# Minibinder design against a DUF6299 domain-containing protein

Target, a DUF6299 domain-containing protein: MSSRPALATAAGATLLLLAAGPAAPAEPYETVSVDPTGRVAADGAVTLSGTYRCTGGTGPVFVSSSVGQGSPTVKHGIGGTRAVCDGMDHRWENTGKPTPGHLKPGAARGEATLMELRPEGGLPLPRFHAAQQQDITLTEG

Starting minibinder: QSKLIEILKEVIERRKKGVDKDTIVQQLFEAYNEYKDGYSGDEEKLLQIALIIYHLMTNEKDIEVLEKLLEKLEKREEEEQ

Folding the sequences together gives this model.
Amino acid sequence: MSSRPALATAAGATLLLLAAGPAAPAEPYETVSVDPTGRVAADGAVTLSGTYRCTGGTGPVFVSSSVGQGSPTVKHGIGGTRAVCDGMDHRWENTGKPTPGHLKPGAARGEATLMELRPEGGLPLPRFHAAQQQDITLTEG
Amino acid sequence: QSKLIEILKEVIERRKKGVDKDTIVQQLFEAYNEYKDGYSGDEEKLLQIALIIYHLMTNEKDIEVLEKLLEKLEKREEEEQ
Repeated sequence: MSSRPALATAAGATLLLLAAGPAAPAEPYETVSVDPTGRVAADGAVTLSGTYRCTGGTGPVFVSSSVGQGSPTVKHGIGGTRAVCDGMDHRWENTGKPTPGHLKPGAARGEATLMELRPEGGLPLPRFHAAQQQDITLTEG
Repeated sequence: QSKLIEILKEVIERRKKGVDKDTIVQQLFEAYNEYKDGYSGDEEKLLQIALIIYHLMTNEKDIEVLEKLLEKLEKREEEEQ
């Protein structure tokens, strides 16, 4: 007597390949990441870091970063550095000093973008080449 | 005198004292990101900070270009009064 129904293989092997959101001409070769660990110093200075790769544009490109804790809508800008867009991997590091007391060691959410200031009719308009949001840990130091 | 004019004057003076461009850009991006993240909603200030960063990074004679920009902004403020 066999009463075992065939175990329906919940073949959740459905590969959901989520396409990246914004379409960019250099999307396959451009990327930016935030390291999973950042630093918050005793004086309130915050340092974020990571890697990037870009191929450039018509204007200068920067790695811009931000970090938040607690409320998901509050972010603190943490600097920006000029990117070298030669198609090779590079590291970035930004240090900034947001309002004292708002960031402390512990869980945080970091964000980094590759942002070009592209001249259009004499105005440097922002164009985003890549972005990453990352759960990170801020460590004392 | 507007906040933008104060920022631009400070940038020009620090460049004249030999502060390198990357250091100044780092600080300008802190201001840019604060406006971009929505507390102020001031699109004009975003564009003006971006303009300062752009001229700083793309011109060999950055001080001269920034001084001309300052002159234009100061003239515009006088006309508005």

All structures and binding outcomes here are computed predictions, not measurements.

1. The E34D+Y39P+M57A variant is predicted to bind more strongly than the starting design. On binder helix 3, Met57 packs against target Phe62 and Arg82. The smaller Ala57 touches Pro60 and Phe62 and hydrogen-bonds to Arg82 through its backbone, perhaps because the helix can sit closer. On helix 2, Asp34 reaches the target's Gly77 backbone, whereas Glu34 has no steady contact. Loop position 39 stays off the target. The credit cannot be divided, and all three mutations enter the baseline.

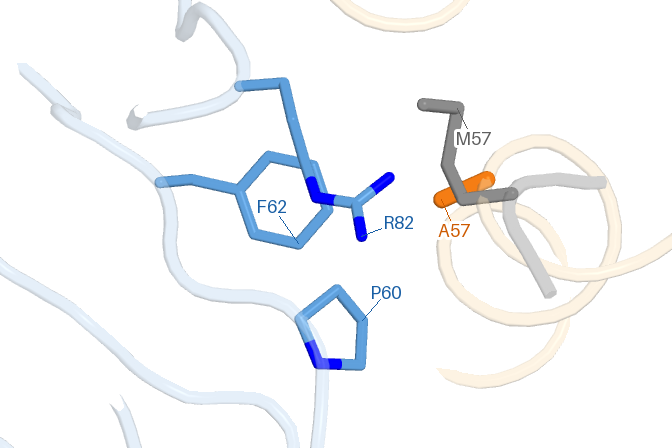
M57A beside target Pro60, Phe62 and Arg82, with the old side chain gray, the new one orange and target residues blue. Here and below, any dashes link polar atoms that lie close in one sampled model; the description keeps to bonds found in a majority of the models.

2. In silico, Q26N+L47M should leave affinity about unchanged. On helix 2, the shorter Asn26 keeps the hydrogen bonds that Gln26 makes to the target backbone at Gly80 and Thr95, but no longer touches Asn94. On helix 3, Met47 adds target Pro124 to Leu47's contact with Leu123. The baseline stays.

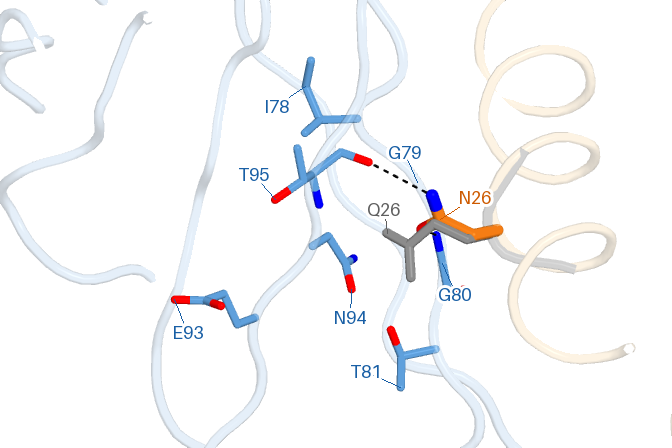
Q26N with target Gly79, Gly80, Asn94 and Thr95.

3. N33Y+Y54F is predicted to be a looser binder than the baseline. On helix 2, Tyr33 retains Asn33's hydrogen bond to target Ser64 but trades the one to the Ser65 backbone for packing along Ser64 to Ser66 and Gly77. The binder's Gln26–Gly80 and Asp34–Gly77 hydrogen bonds also vanish, so the ring may displace helix 2. On helix 3, Phe54 keeps Tyr54's contacts with target Pro60, Leu117, Pro119 and Pro124. Both mutations are dropped.

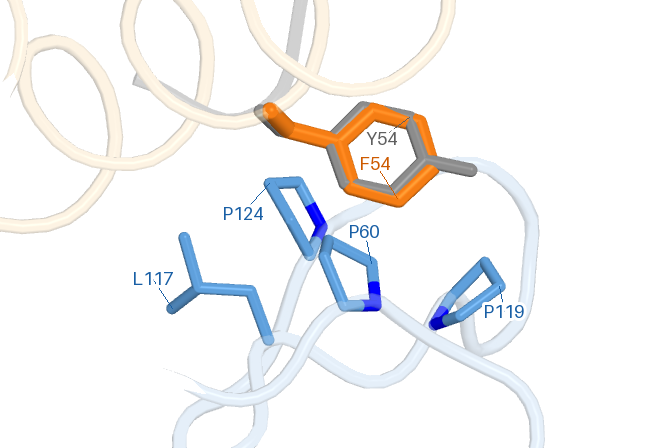
Y54F among target Pro60, Leu117, Pro119 and Pro124.

4. Set against the baseline, Q26N+L51M shows superior predicted binding. Asn26 again holds the target's Gly80 and Thr95 backbone and gives up Asn94. On helix 3, Met51 rests on target Pro124, as Leu51 does. The contacts reveal no clear gain, though flexible methionine may fit the proline ring better. Variant 2 hints that Q26N is not the main cause, without settling it. Both mutations join the baseline.

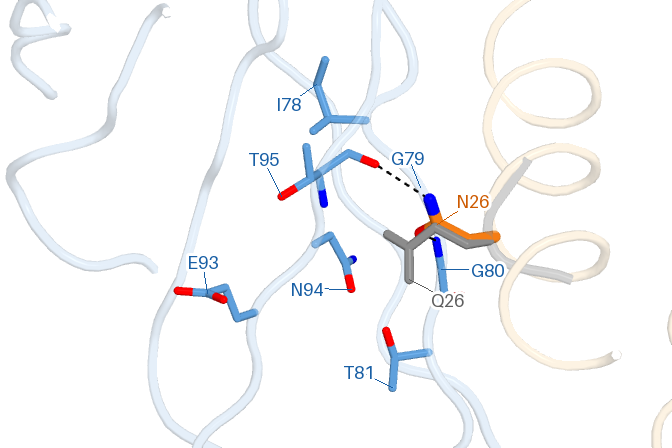
Q26N near target Ile78 to Thr81 and Glu93 to Thr95.

5. The modeled interaction of F29L+Y32F keeps roughly the baseline's strength. Phe29, on helix 2, spans target Phe62, Ser64, Gly79, Gly80 and Met115, while Leu29 reaches only Phe62 and Gly80. Phe32 adds target Pro126 to Tyr32's contact with Met115, and binder Asn33 loses its hydrogen bond to Ser64. Gains and losses may cancel, and neither mutation is kept.

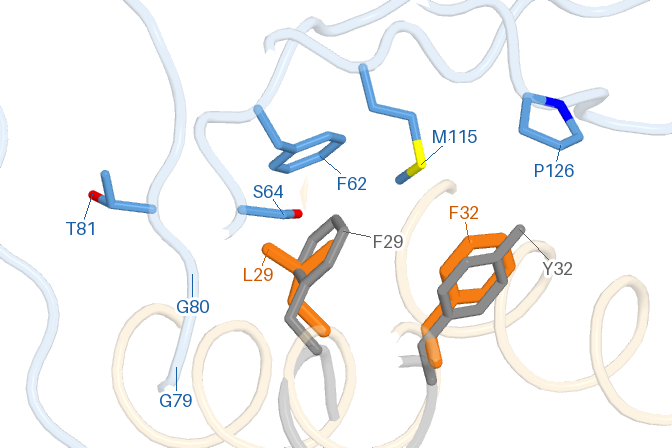
F29L+Y32F with target Phe62, Ser64, Gly79, Gly80, Met115 and Pro126.

6. In silico, V25F+A50Y should raise affinity. On helix 2, Val25 touches only target Phe62, while Phe25 also lies against Arg82. On helix 3, Tyr50 extends Ala50's contact with target Leu117 to Pro124 and Pro126. Aromatic rings pack well on proline and arginine, so these probably cover surface that the small residues leave open. Binder Glu30 also gains a hydrogen bond to the Gly79 backbone, though it and Asn26 shed some packing. The pair is carried forward.

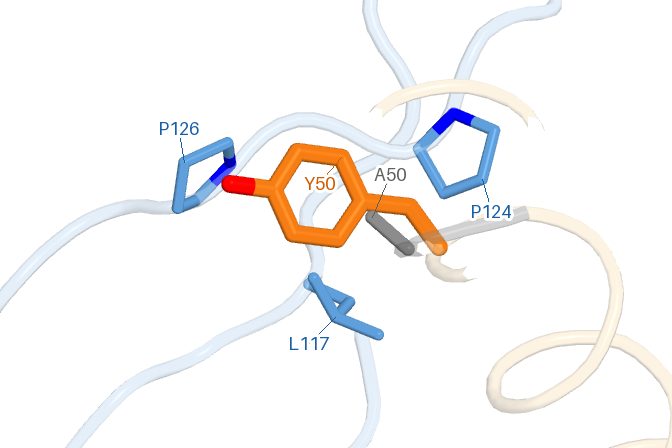
A50Y with target Leu117, Pro124 and Pro126.

7. F29L+K36Y is expected to bind far more loosely than the baseline. Leu29 lacks Phe29's contacts with target Gly79 and Met115, and Glu30 loses its hydrogen bond to Gly79. Position 36 on helix 2 has no steady target contact as lysine or tyrosine. Since F29L is tolerated in variant 5, Tyr36 or the changed baseline may matter too. The variant is discarded.

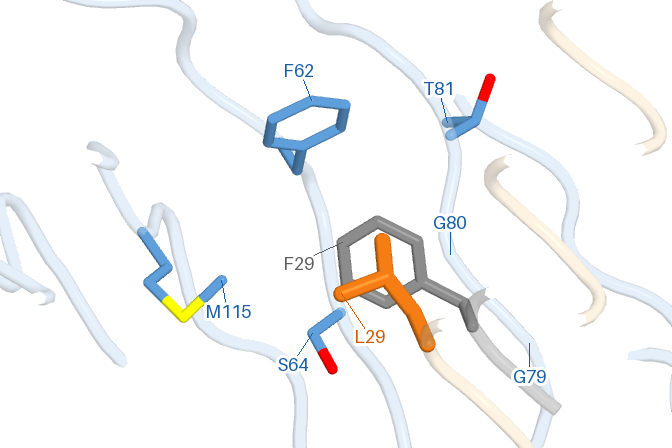
F29L with target Phe62, Gly79, Gly80 and Met115.

8. Against the baseline, D20S+L28A+F29L has greatly inferior predicted binding. Leu29 picks up target Ser64 but gives up Gly79 and Met115. Glu30's hydrogen bond goes again, although Asn33 gains one to the Ser65 backbone. Binder positions 20, in a loop, and 28, on helix 2, stay off the target, but trimming Leu28 could loosen the binder's own packing. Nothing is kept.

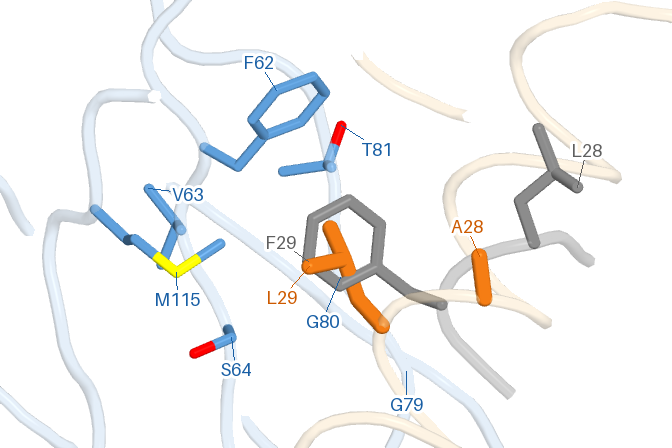
F29L and L28A near target Phe62, Ser64, Gly80 and Met115.

9. The F29L+Y50A+M51Q interaction is predicted to lose strength against the baseline. Leu29 exchanges target Gly79 and Met115 for Thr81. Ala50 holds only Leu117, uncovering Pro124 and Pro126, and polar Gln51 replaces methionine against Pro124. Less nonpolar coverage is a plausible cause, though no single mutation is isolated. The baseline stays.

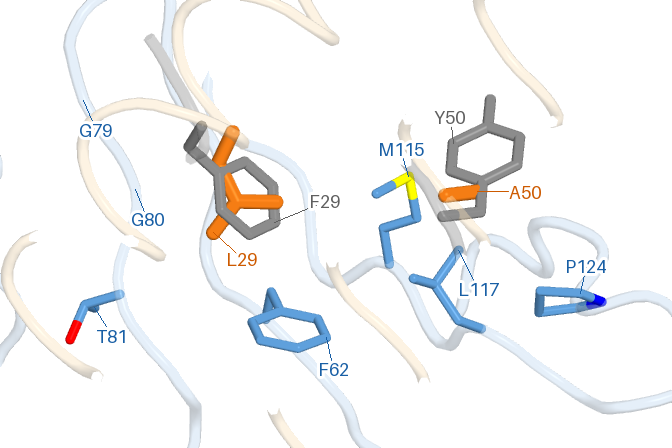
F29L and Y50A with target Phe62, Gly80, Thr81, Leu117 and Pro124.

10. In silico, D22S+M51E+Y54F should lower affinity sharply. Glu51 only grazes target Pro124, and a carboxylate is a poor partner for that nonpolar ring. Phe54 preserves Tyr54's packing, and position 22 on helix 2 is peripheral before and after. The binder also loses Phe25's contact with Arg82 and Glu30's hydrogen bond to Gly79, so the cost may be spread out. None is adopted.

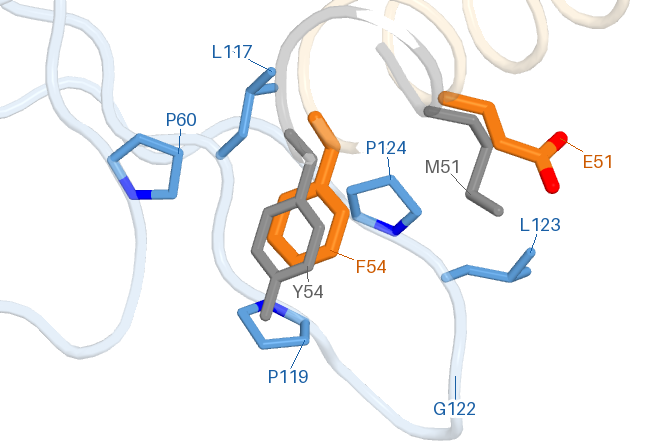
Y54F and M51E with target Pro60, Leu117, Pro119 and Pro124.

11. E30G+Y50A is computed to be looser than the baseline. Gly30 has no side chain to hydrogen-bond with target Gly79, and glycine tends to destabilize helices. Ala50 again leaves target Pro124 and Pro126 uncovered. A new backbone-to-backbone hydrogen bond between binder Asn26 and target Gly80 apparently fails to compensate. Both mutations are dropped.

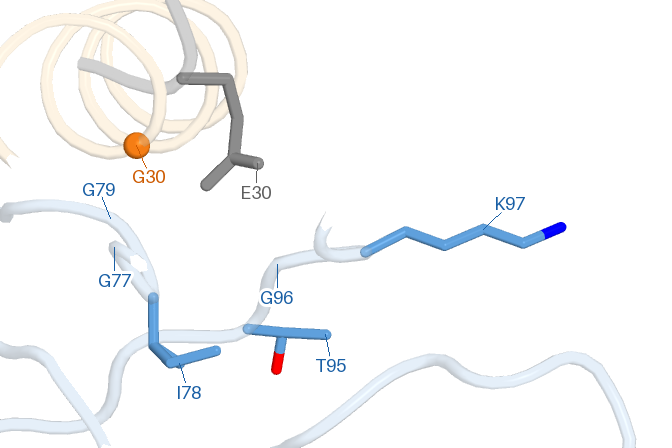
E30G beside target Gly77 to Gly79 and Thr95 to Lys97.

12. Compared with the baseline, F29T+E30K+Y54L is predicted to be far inferior. It has no reliable modeled pose, so its contacts are unknown. It removes the rings that cover target Phe62 and Met115 (Phe29) and Pro60, Leu117, Pro119 and Pro124 (Tyr54), and reverses the charge facing Gly79. Disrupting both binding helices at once may explain the result. The baseline stays.

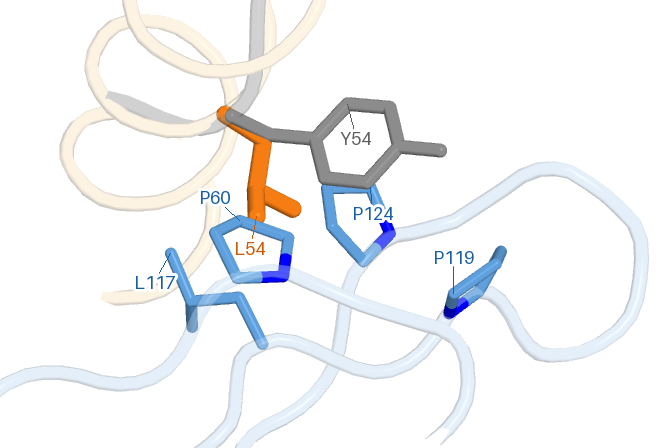
Y54L, overlaid on the baseline pose, with target Pro60, Leu117, Pro119 and Pro124.

13. The modeled E30G+R76E+E78K interaction is much weaker than the baseline's. Gly30 again forfeits the hydrogen bond to target Gly79, while Asn26 gains the backbone link to Gly80. Binder positions 76 and 78, on helix 4, make no steady target contact with either charge. The contacts do not explain why the drop exceeds that of variant 11. Nothing carries forward.

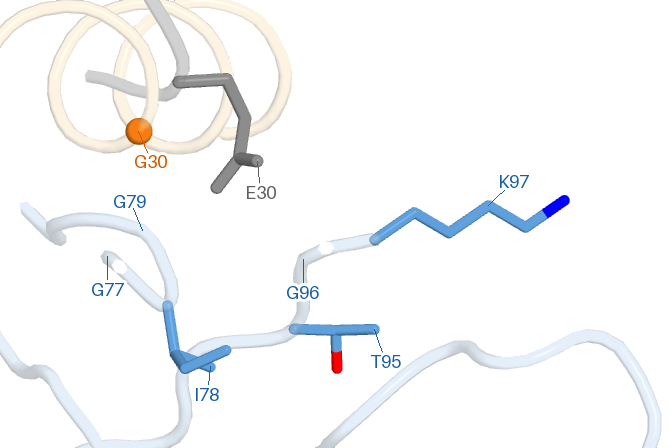
E30G with target Gly77, Ile78 and Gly79.

14. In silico, K36Y+M51Q should reduce affinity greatly. Gln51 still packs on target Pro124, though with a more polar side chain, and Tyr36 stays off the target. Asn26 gains the backbone link to Gly80, and Glu30 loses its hydrogen bond to Gly79. That loss also accompanies K36Y in variant 7, so an indirect effect of Tyr36 is possible but unproven. The variant is set aside.

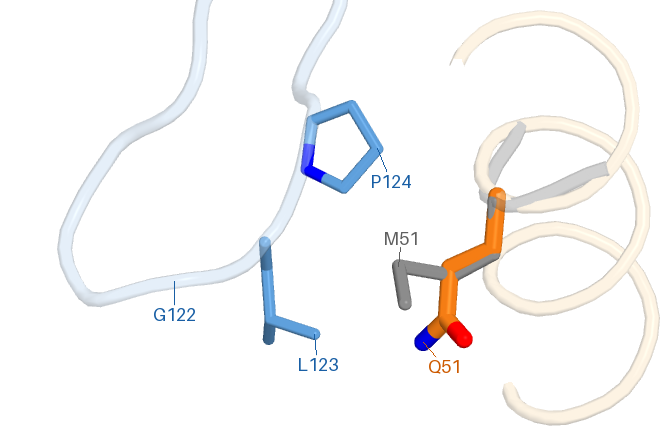
M51Q beside target Gly122, Leu123 and Pro124.

15. F29L+I49M is predicted to bind more loosely than the baseline. Leu29 keeps target Phe62 and Gly80 but loses Gly79 and Met115, while binder Asn26 and Glu30 pick up packing on Gly79. Position 49 on helix 3 has no steady target contact either way. The smaller footprint of Leu29 may matter on this baseline, although Met49 could act through the binder's fold. Neither is kept.

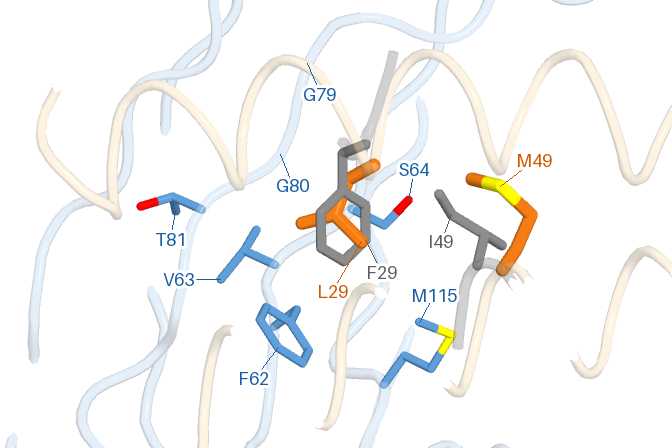
F29L and I49M near target Phe62, Gly79, Gly80 and Met115.

16. Set against the baseline, F25L+F29K+D34K shows far inferior predicted binding, and no dependable pose emerges. Both rings that pack on target Phe62 are removed, and Lys29 would bring a charge to that nonpolar surface. Asp34 only brushes target Thr99 in the baseline, so the rings are the likelier cause. The baseline stays.

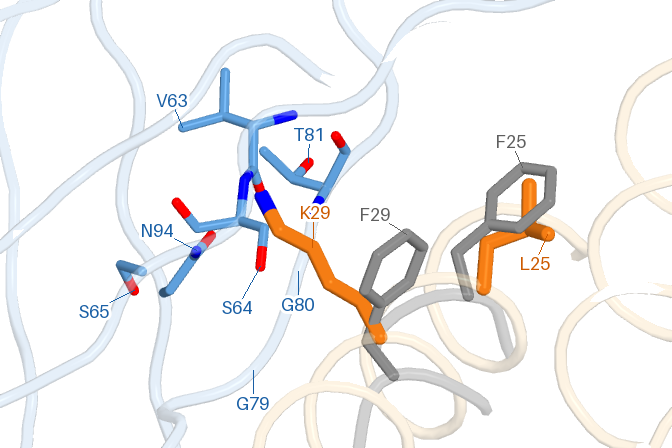
F29K and F25L, overlaid on the baseline pose, near target Ser64, Gly79, Gly80 and Thr81.

The best design overall is variant 6, carrying V25F+Q26N+E34D+Y39P+A50Y+L51M+M57A. It is predicted to bind far better than the starting design, with a confidently modeled interface.

Final sequence: QSKLIEILKEVIERRKKGVDKDTIFNQLFEAYNDYKDGPSGDEEKLLQIYMIIYHLATNEKDIEVLEKLLEKLEKREEEEQ

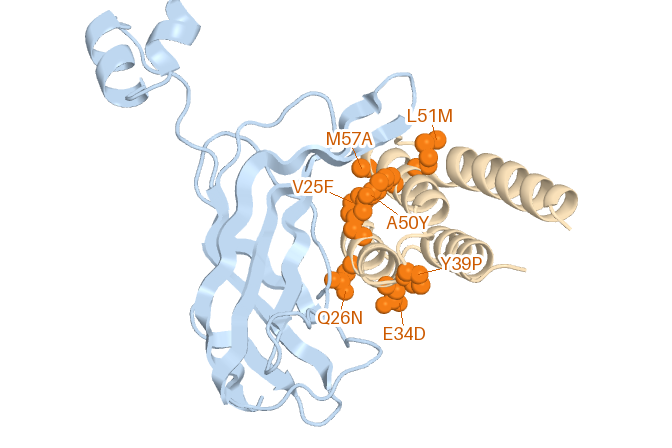
The final complex, with the target pale blue, the binder pale orange and side chains that differ from the start as orange spheres.

The predictions favor a binder that covers this target's nonpolar strand surface with large, mostly aromatic side chains. On helix 2, Phe25 and Phe29 share target Phe62 and extend to Arg82 and Met115, respectively. On helix 3, Tyr50, Met51, Ile53 and Tyr54 together cover target Leu117 and prolines 60, 119, 124 and 126. A small residue at binder position 57 appears to suit Pro60 and Arg82.

Along the target's glycine-rich loop, the models favor polar side chains that hydrogen-bond to backbone: binder Asn26 to Gly80 and Thr95, Glu30 and Asn33 to Gly79, and Asp37 to Gly77.

They disfavor variants with polar or charged residues at binder positions 29 or 51, smaller side chains at 50 or 54, glycine at 30, or tyrosine at 33 or 36. Leu29 is tolerated only alongside Phe32 on an earlier baseline. Every variant combines mutations, so these preferences are inferences from the combinations.